# Minibinder mutations against a Spo0A C-terminal domain

The target was the sporulation initiation factor Spo0A C-terminal domain-containing protein from Neglectibacter timonensis.

Target sequence: MTNSTGTAGGLLDRVAKHRTRIGYGYLETAVELVIRKGVFPAKGLMKLYGEIAEREKKSARTVSRDIARAVEDLWECGDVKLLQKLLDRQMISGTSPGETIFLLANYLSGGKIRLK

Starting binder, 77 residues: GPPSEAELKRRYLAEQKALAERAEKATPEELRAIKKEAEAVLERYLKLYEEAGIEDFDFLATIEARVYNKINRLLAQ

Computed backbone of the complex, before any changes:
């Protein structure tokens, strides 16, 4: 078994300061979908957001906005030191929504996410 | 001719930057209004992106998120 040692929800619970903002729920779902698919859709983010939007009865635009707000909050106010340690990265905060989704999904999957 | 994606990004950035600058000297009530203005600017440019067939929303959303979070910080002071 080479699966992740944690869940998206559990990781976000540990690192997000404003965890109850709706965008974190969408971010959690986005990460879970990428893990399930095993592939990050570099040019298909709108399709990913659309899947979430359909489930939540929102527009893909609303999902995109709320995820971006959560991602910005995560890197600005979250436990960035822990994130950098877990992700084995020394990158400066401000990572894009798409890049953040990939990094979290790849970590939680044990490095198994392919880029397409 | 119609504006390129690069021109749309420049115009969008200028509008959001102006809102962020206004927020620095704003009262709490003005901050709440600026937050709504920034959302409206985002919505307008998202429609322009859709009309132009541009599928990647992350740049527009990220810039609005920065203004949104800045305003929330100012309101928390």
């Amino acid at each position: 078994m080479t699966n992740s040692t944690g869940t998206a929800g559990g990781l976000l619970d540990r690192v997000a300061k404003h965890r109850t903002r709706i965008g974190y729920g969408y971010l959690e779902t986005a990460v879970e979908l990428v893990i399930r698919k095993g592939v990050f859709p570099a040019k298909g983010l709108m399709k990913l957001y659309g899947e979430i939007a359909e489930r939540e009865k929102k527009s893909a635009r609303t999902v995109s906005r709320d995820i971006a707000r959560a991602v910005e909050d995560l890197w600005e106010c979250g436990d960035v030191k822990l994130l950098q340690k877990l992700l084995d990265r020394q990158m400066i905060s401000g990572t894009s929504p798409g890049e953040t989704i990939f990094l979290l999904a790849n970590y939680l999957s044990g490095g198994k996410i392919r880029l397409k | 001719g119609p504006p390129s994606e690069a021109e749309l990004k420049r115009r969008y950035l200028a509008e959001q930057k102006a809102l962020a600058e206004r927020a620095e000297k704003a009262t709490p009530e003005e901050l709440r209004a600026i937050k709504k203005e920034a959302e409206a600017v985002l919505e307008r440019y998202l429609k322009l992106y859709e009309e132009a067939g541009i599928e990647d929303f992350d740049f527009l959303a990220t810039i609005e998120a920065r203004v949104y979070n800045k305003i929330n910080r100012l309101l928390a002071q």

The site was mostly helical, with hydrophobic target residues (M46, Y49, P97), arginines (R61, R65, R69) and an acidic patch (E72, E76). The binder faced it with helices 2 and 3 and their connecting loop. All structures and binding effects here are model predictions, and experiments might show otherwise.

Each candidate was made from, and compared with, the best design so far, called the template. Residues belong to the binder unless labelled as the target's.

## A61G and R66H

In helix 3, A61 grazed target S64, R65 and A68, while R66 formed a salt bridge with target E72. Computed binding went down sharply. G61 only brushed target A68, and H66 lost the bridge. Glycine may have loosened the helix, but the two effects could not be separated.

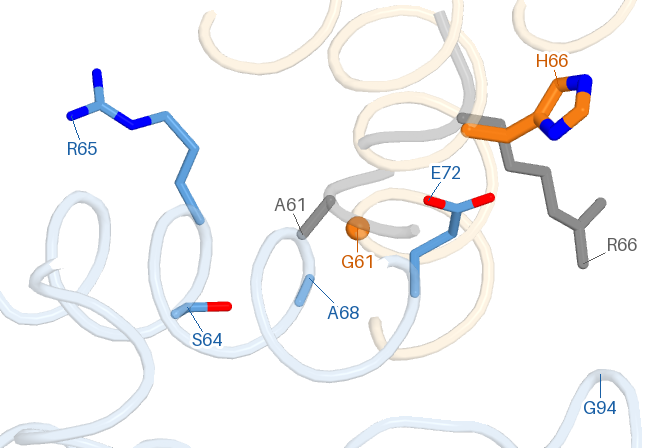
A61G and R66H near target S64, R65, A68 and E72, with old side chains gray, new ones orange and target residues blue. Here and below, any dashes link polar atoms that lie close in one sampled model; the text counts only contacts that most of the models share.

## N72V

N72, further along helix 3, made only glancing contact with target R21. Predicted affinity was essentially unchanged. Valine touched that arginine just as lightly, suggesting that a hydrophobic group had little to gain here.

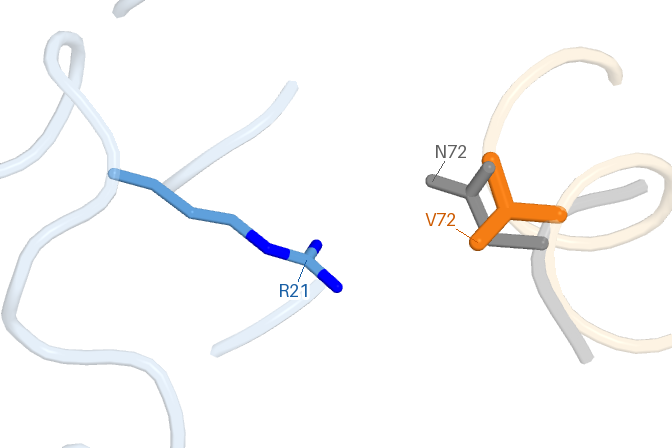
N72V beside target R21.

## L46F and D58M

L46 in helix 2 lay against target R61. D58 in helix 3 touched target P97 and hydrogen-bonded to target Y49 and the G98 backbone. The candidate was predicted to bind more tightly and became the template.

F46 kept the arginine contact, while M58 traded the hydrogen bonds for packing against target L45, M46, Y49 and P97. Methionine plausibly suited this greasy patch better than a charge, although neither mutation was tested alone. Elsewhere, R66 lost its salt bridge.

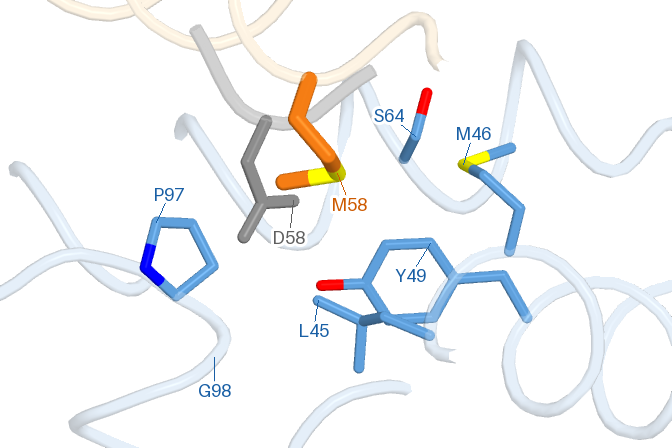
D58M among target L45, M46, Y49, P97 and G98.

## D56E

Loop residue D56 sat at the fringe of target M46. Lengthening it to glutamate was computed to be unfavorable. E56 only skimmed target K43 and M46, and M58 lost contact with target Y49 and P97, so the longer side chain may have unsettled the neighboring packing.

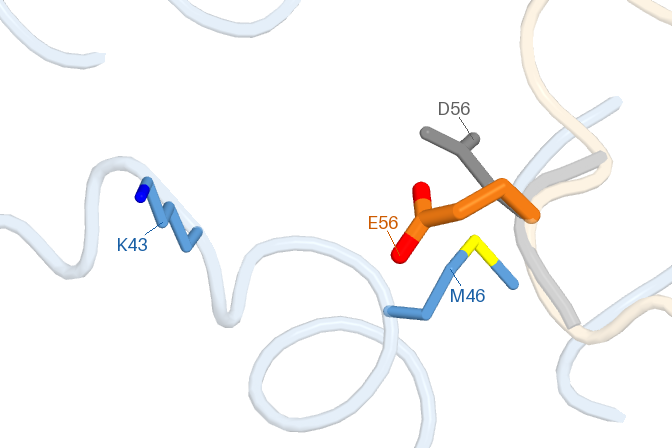
D56E near target K43 and M46.

## A61W

A61 now rested against target S64. With tryptophan there, the binder was expected to be much weaker. No reliable bound arrangement emerged, probably because the large ring could not fit so close to the target helix.

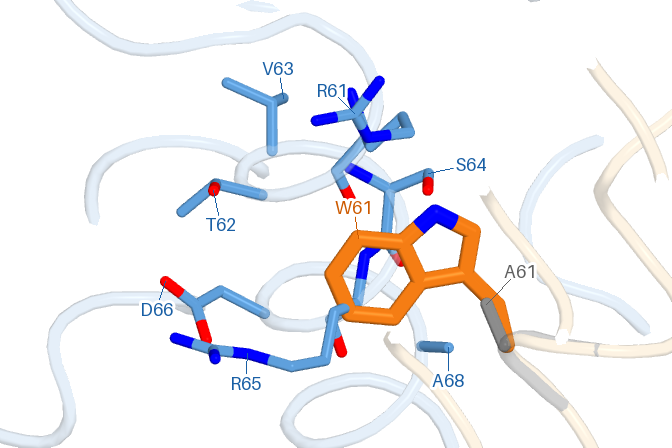
A61W laid onto the earlier design's pose, beside target residues including R61, S64, R65 and A68.

## A61F and Y68K

This pair replaced A61, against target S64, and Y68, which lay along target R69 from helix 3. Predicted affinity decreased steeply, and the binder could not be placed with confidence. Crowding by phenylalanine, a lysine facing an arginine, or both could have been responsible.

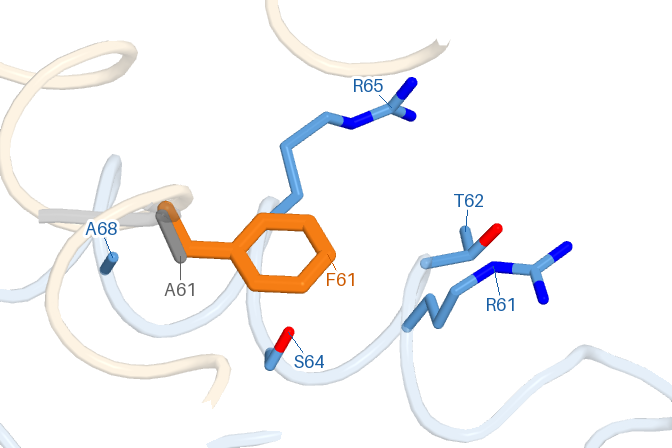
A61F laid onto the earlier design's pose, near target R61, S64, R65 and A68.

## Y68K

Here only Y68 changed, removing the ring next to target R69. The candidate was predicted to bind far more weakly, again without a dependable pose. Aromatic rings pair well with arginine, whereas lysine would bring a repelling charge. This mutation alone could have accounted for the previous result.

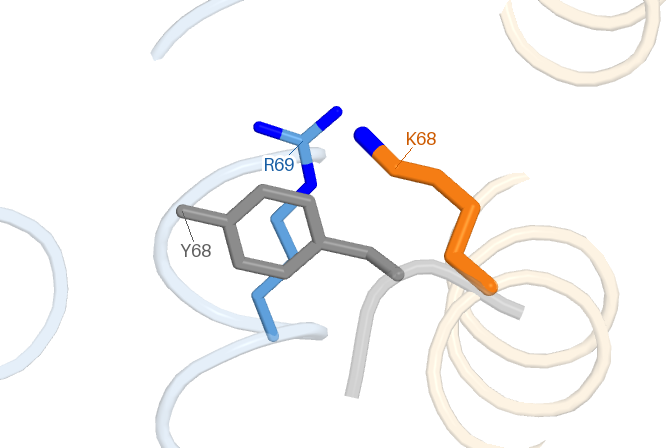
Y68K beside target R69.

## A61T

Threonine replaced the alanine resting on target S64. Computed binding went up, and the mutation was carried forward. T61 hydrogen-bonded to that serine and packed against both it and target R65. It was apparently compact enough to fit while supplying a hydroxyl where a partner was available.

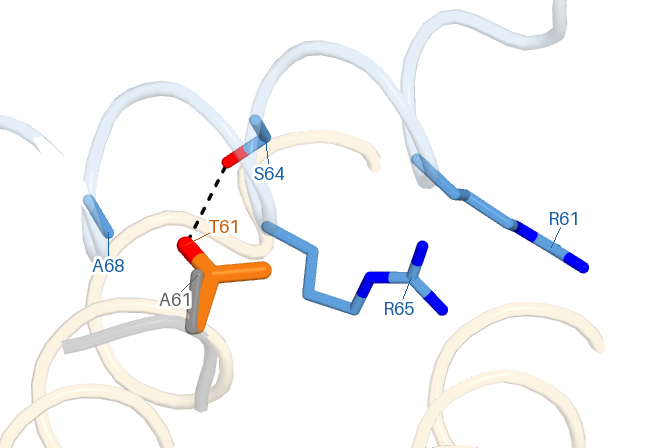
A61T with target R61, S64, R65 and A68.

## R66H

In this template, R66 hardly reached target E72. Histidine made no appreciable difference to predicted affinity and was not kept. H66 hydrogen-bonded to the glutamate, but R73 lost contact with target C77, perhaps offsetting any gain. This tolerance pointed toward A61G as the costly mutation in the first candidate, though that template differed.

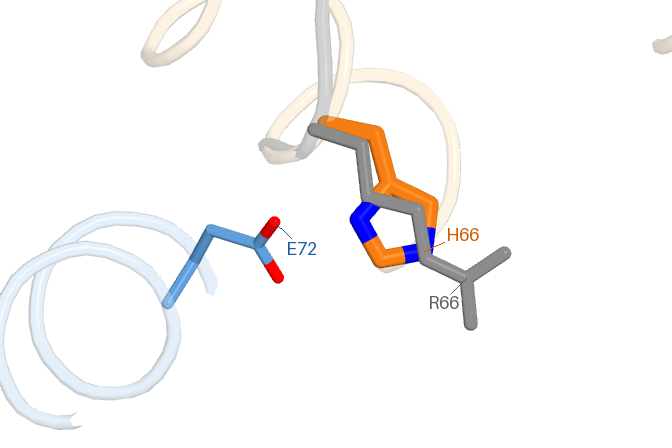
R66H beside target E72.

## N72D

N72 still lay at the edge of target R21. The aspartate version was expected to be a stronger binder and became the template.

D72 itself remained only marginally in contact with the arginine. Nearby, N69 shifted its hydrogen bond from target R21 to target E72, and R73 gained a salt bridge with that glutamate. The benefit may have come from this rearrangement or from longer-range attraction to target R21, which valine could not offer.

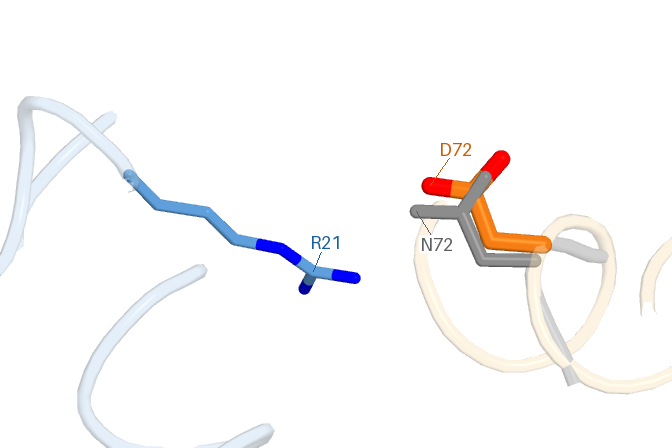
N72D beside target R21.

## A65L

A65 in helix 3 nestled against target A68 and R69. Leucine was computed to be highly unfavorable, leaving no credible model of the complex. The helices probably approached too closely here to admit its bulk.

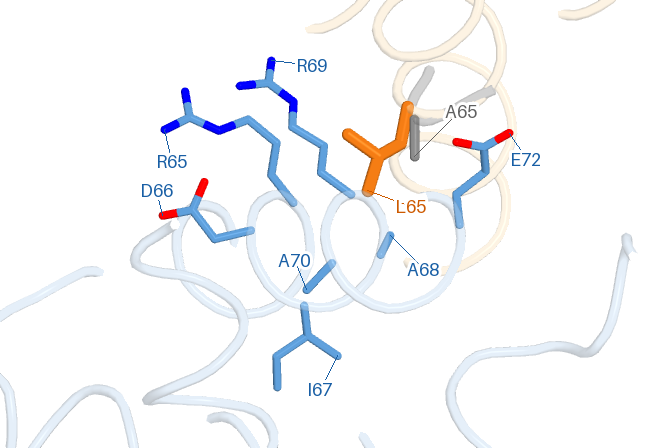
A65L laid onto the earlier design's pose, near target R65, A68, R69 and E72.

## T61L

T61 hydrogen-bonded to target S64 and touched target R65. With leucine, predicted affinity decreased greatly. L61 contacted both residues but lacked the hydrogen bond, while F57 lost target R61 and M58 lost target L45 and M46. As with the aromatics, excess size was the likely problem, here apparently prying neighbors off the surface.

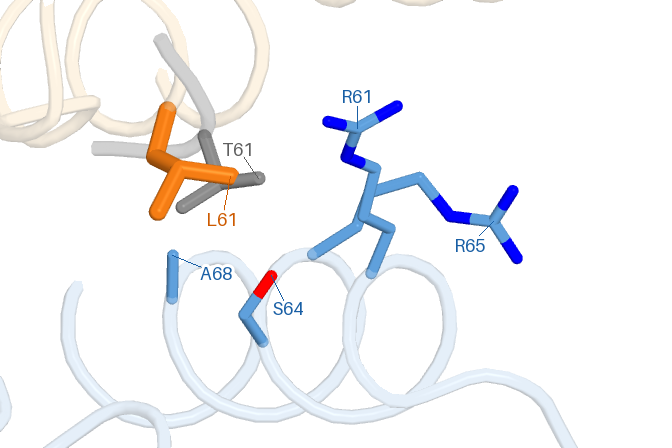
T61L with target R61, S64, R65 and A68.

## F57R

From the loop, F57 covered target M46, A60, R61 and S64. The arginine candidate was predicted to bind much more weakly. R57 found no lasting partner, and M58 came away from target L45, M46 and Y49. A positive charge beside target R61 was probably a poor substitute for a ring that supported this whole hydrophobic cluster.

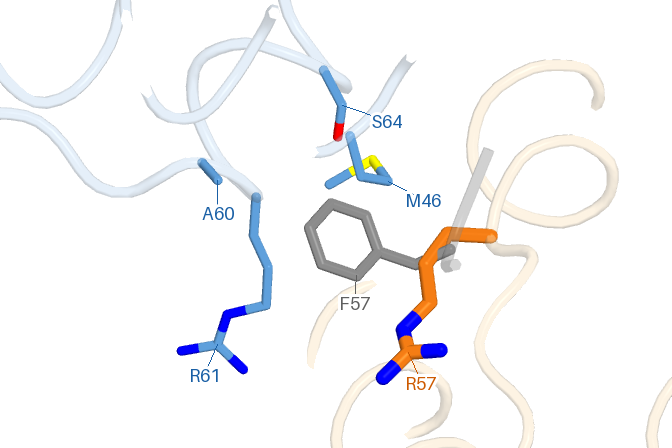
F57R near target M46, A60, R61 and S64.

## R66H with D72 present

R66, still only brushing target E72, was changed to histidine in the newer template. Computed binding stayed about level, and arginine was retained. H66 leaned on the glutamate without hydrogen-bonding, consistent with a peripheral position.

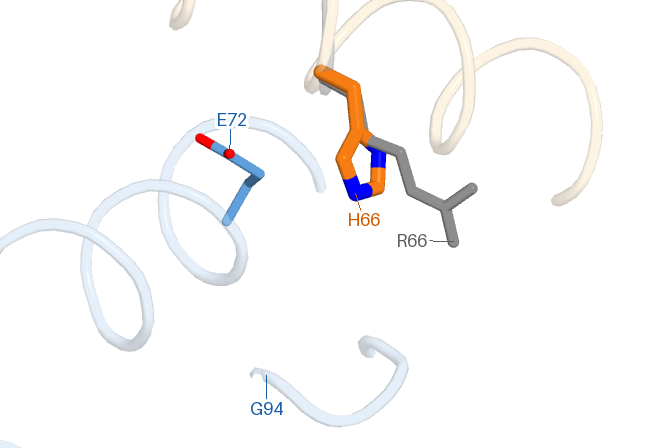
R66H near target E72 and G94.

## Y68L

Leucine took the place of the tyrosine lying along target R69. The result was expected to be a weaker binder. L68 preserved the contact, but E39 and E64 lost their salt bridges to that arginine, and E43 and E64 paired with target R65 instead. The ring may have held target R69 in position. The predicted penalty was milder than with lysine, as would fit an uncharged replacement.

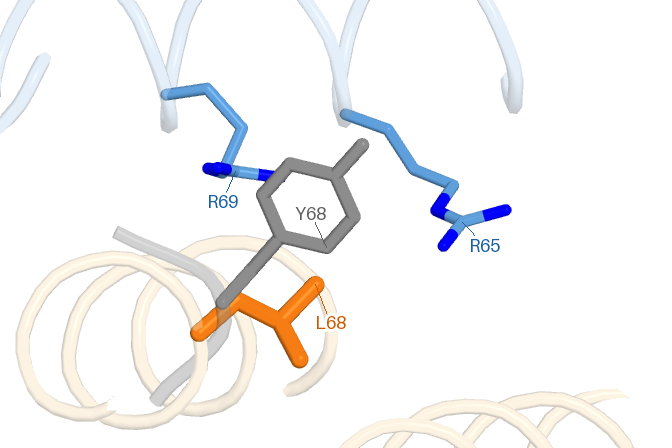
Y68L near target R65 and R69.

## R66D and R73A

R66 grazed target E72, while R73, late in helix 3, bridged to it and packed against target E76 and C77. Computed binding went down. D66 made a backbone hydrogen bond to target E72 but put like charges together, and A73 had no steady contact. Either mutation could have contributed, and a new salt bridge between D72 and target R21 evidently did not compensate.

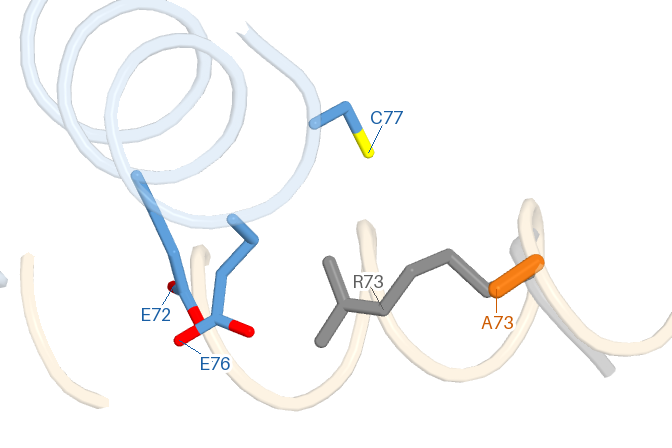
R73A near target E72, E76 and C77.

## What the predictions favor

The best design carried L46F, D58M, A61T and N72D. It had a confidently modelled interface and was predicted to bind far more tightly than the start.

Final binder: GPPSEAELKRRYLAEQKALAERAEKATPEELRAIKKEAEAVLERYFKLYEEAGIEDFMFLTTIEARVYNKIDRLLAQ

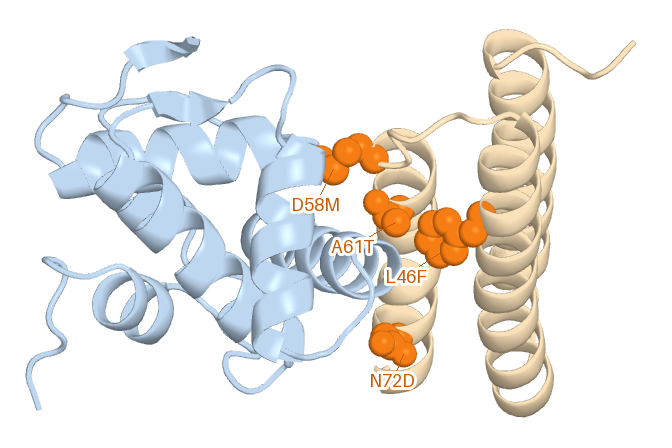
The final complex, with the target pale blue, the binder pale orange and side chains differing from the start as orange spheres.

The predictions favor hydrophobic residues at the loop end of the interface: F57 over target M46 and R61, and M58 in the patch around target Y49, introduced together with F46. Along helix 3, they favor a compact hydroxyl-bearing residue at 61 for target S64, alanine at 65, and tyrosine at 68 against target R69, supported by acidic E39 and E64. Further along, they favor aspartate at 72 and keeping N69 and R73 facing target E72. Position 66 accepted arginine or histidine in the later templates.

They argue against bulk at 61 or 65, positive charge at 57 or 68, and lengthening D56. With less certainty, since these came in paired mutations, they also discourage glycine at 61, an acid at 66 and truncating R73.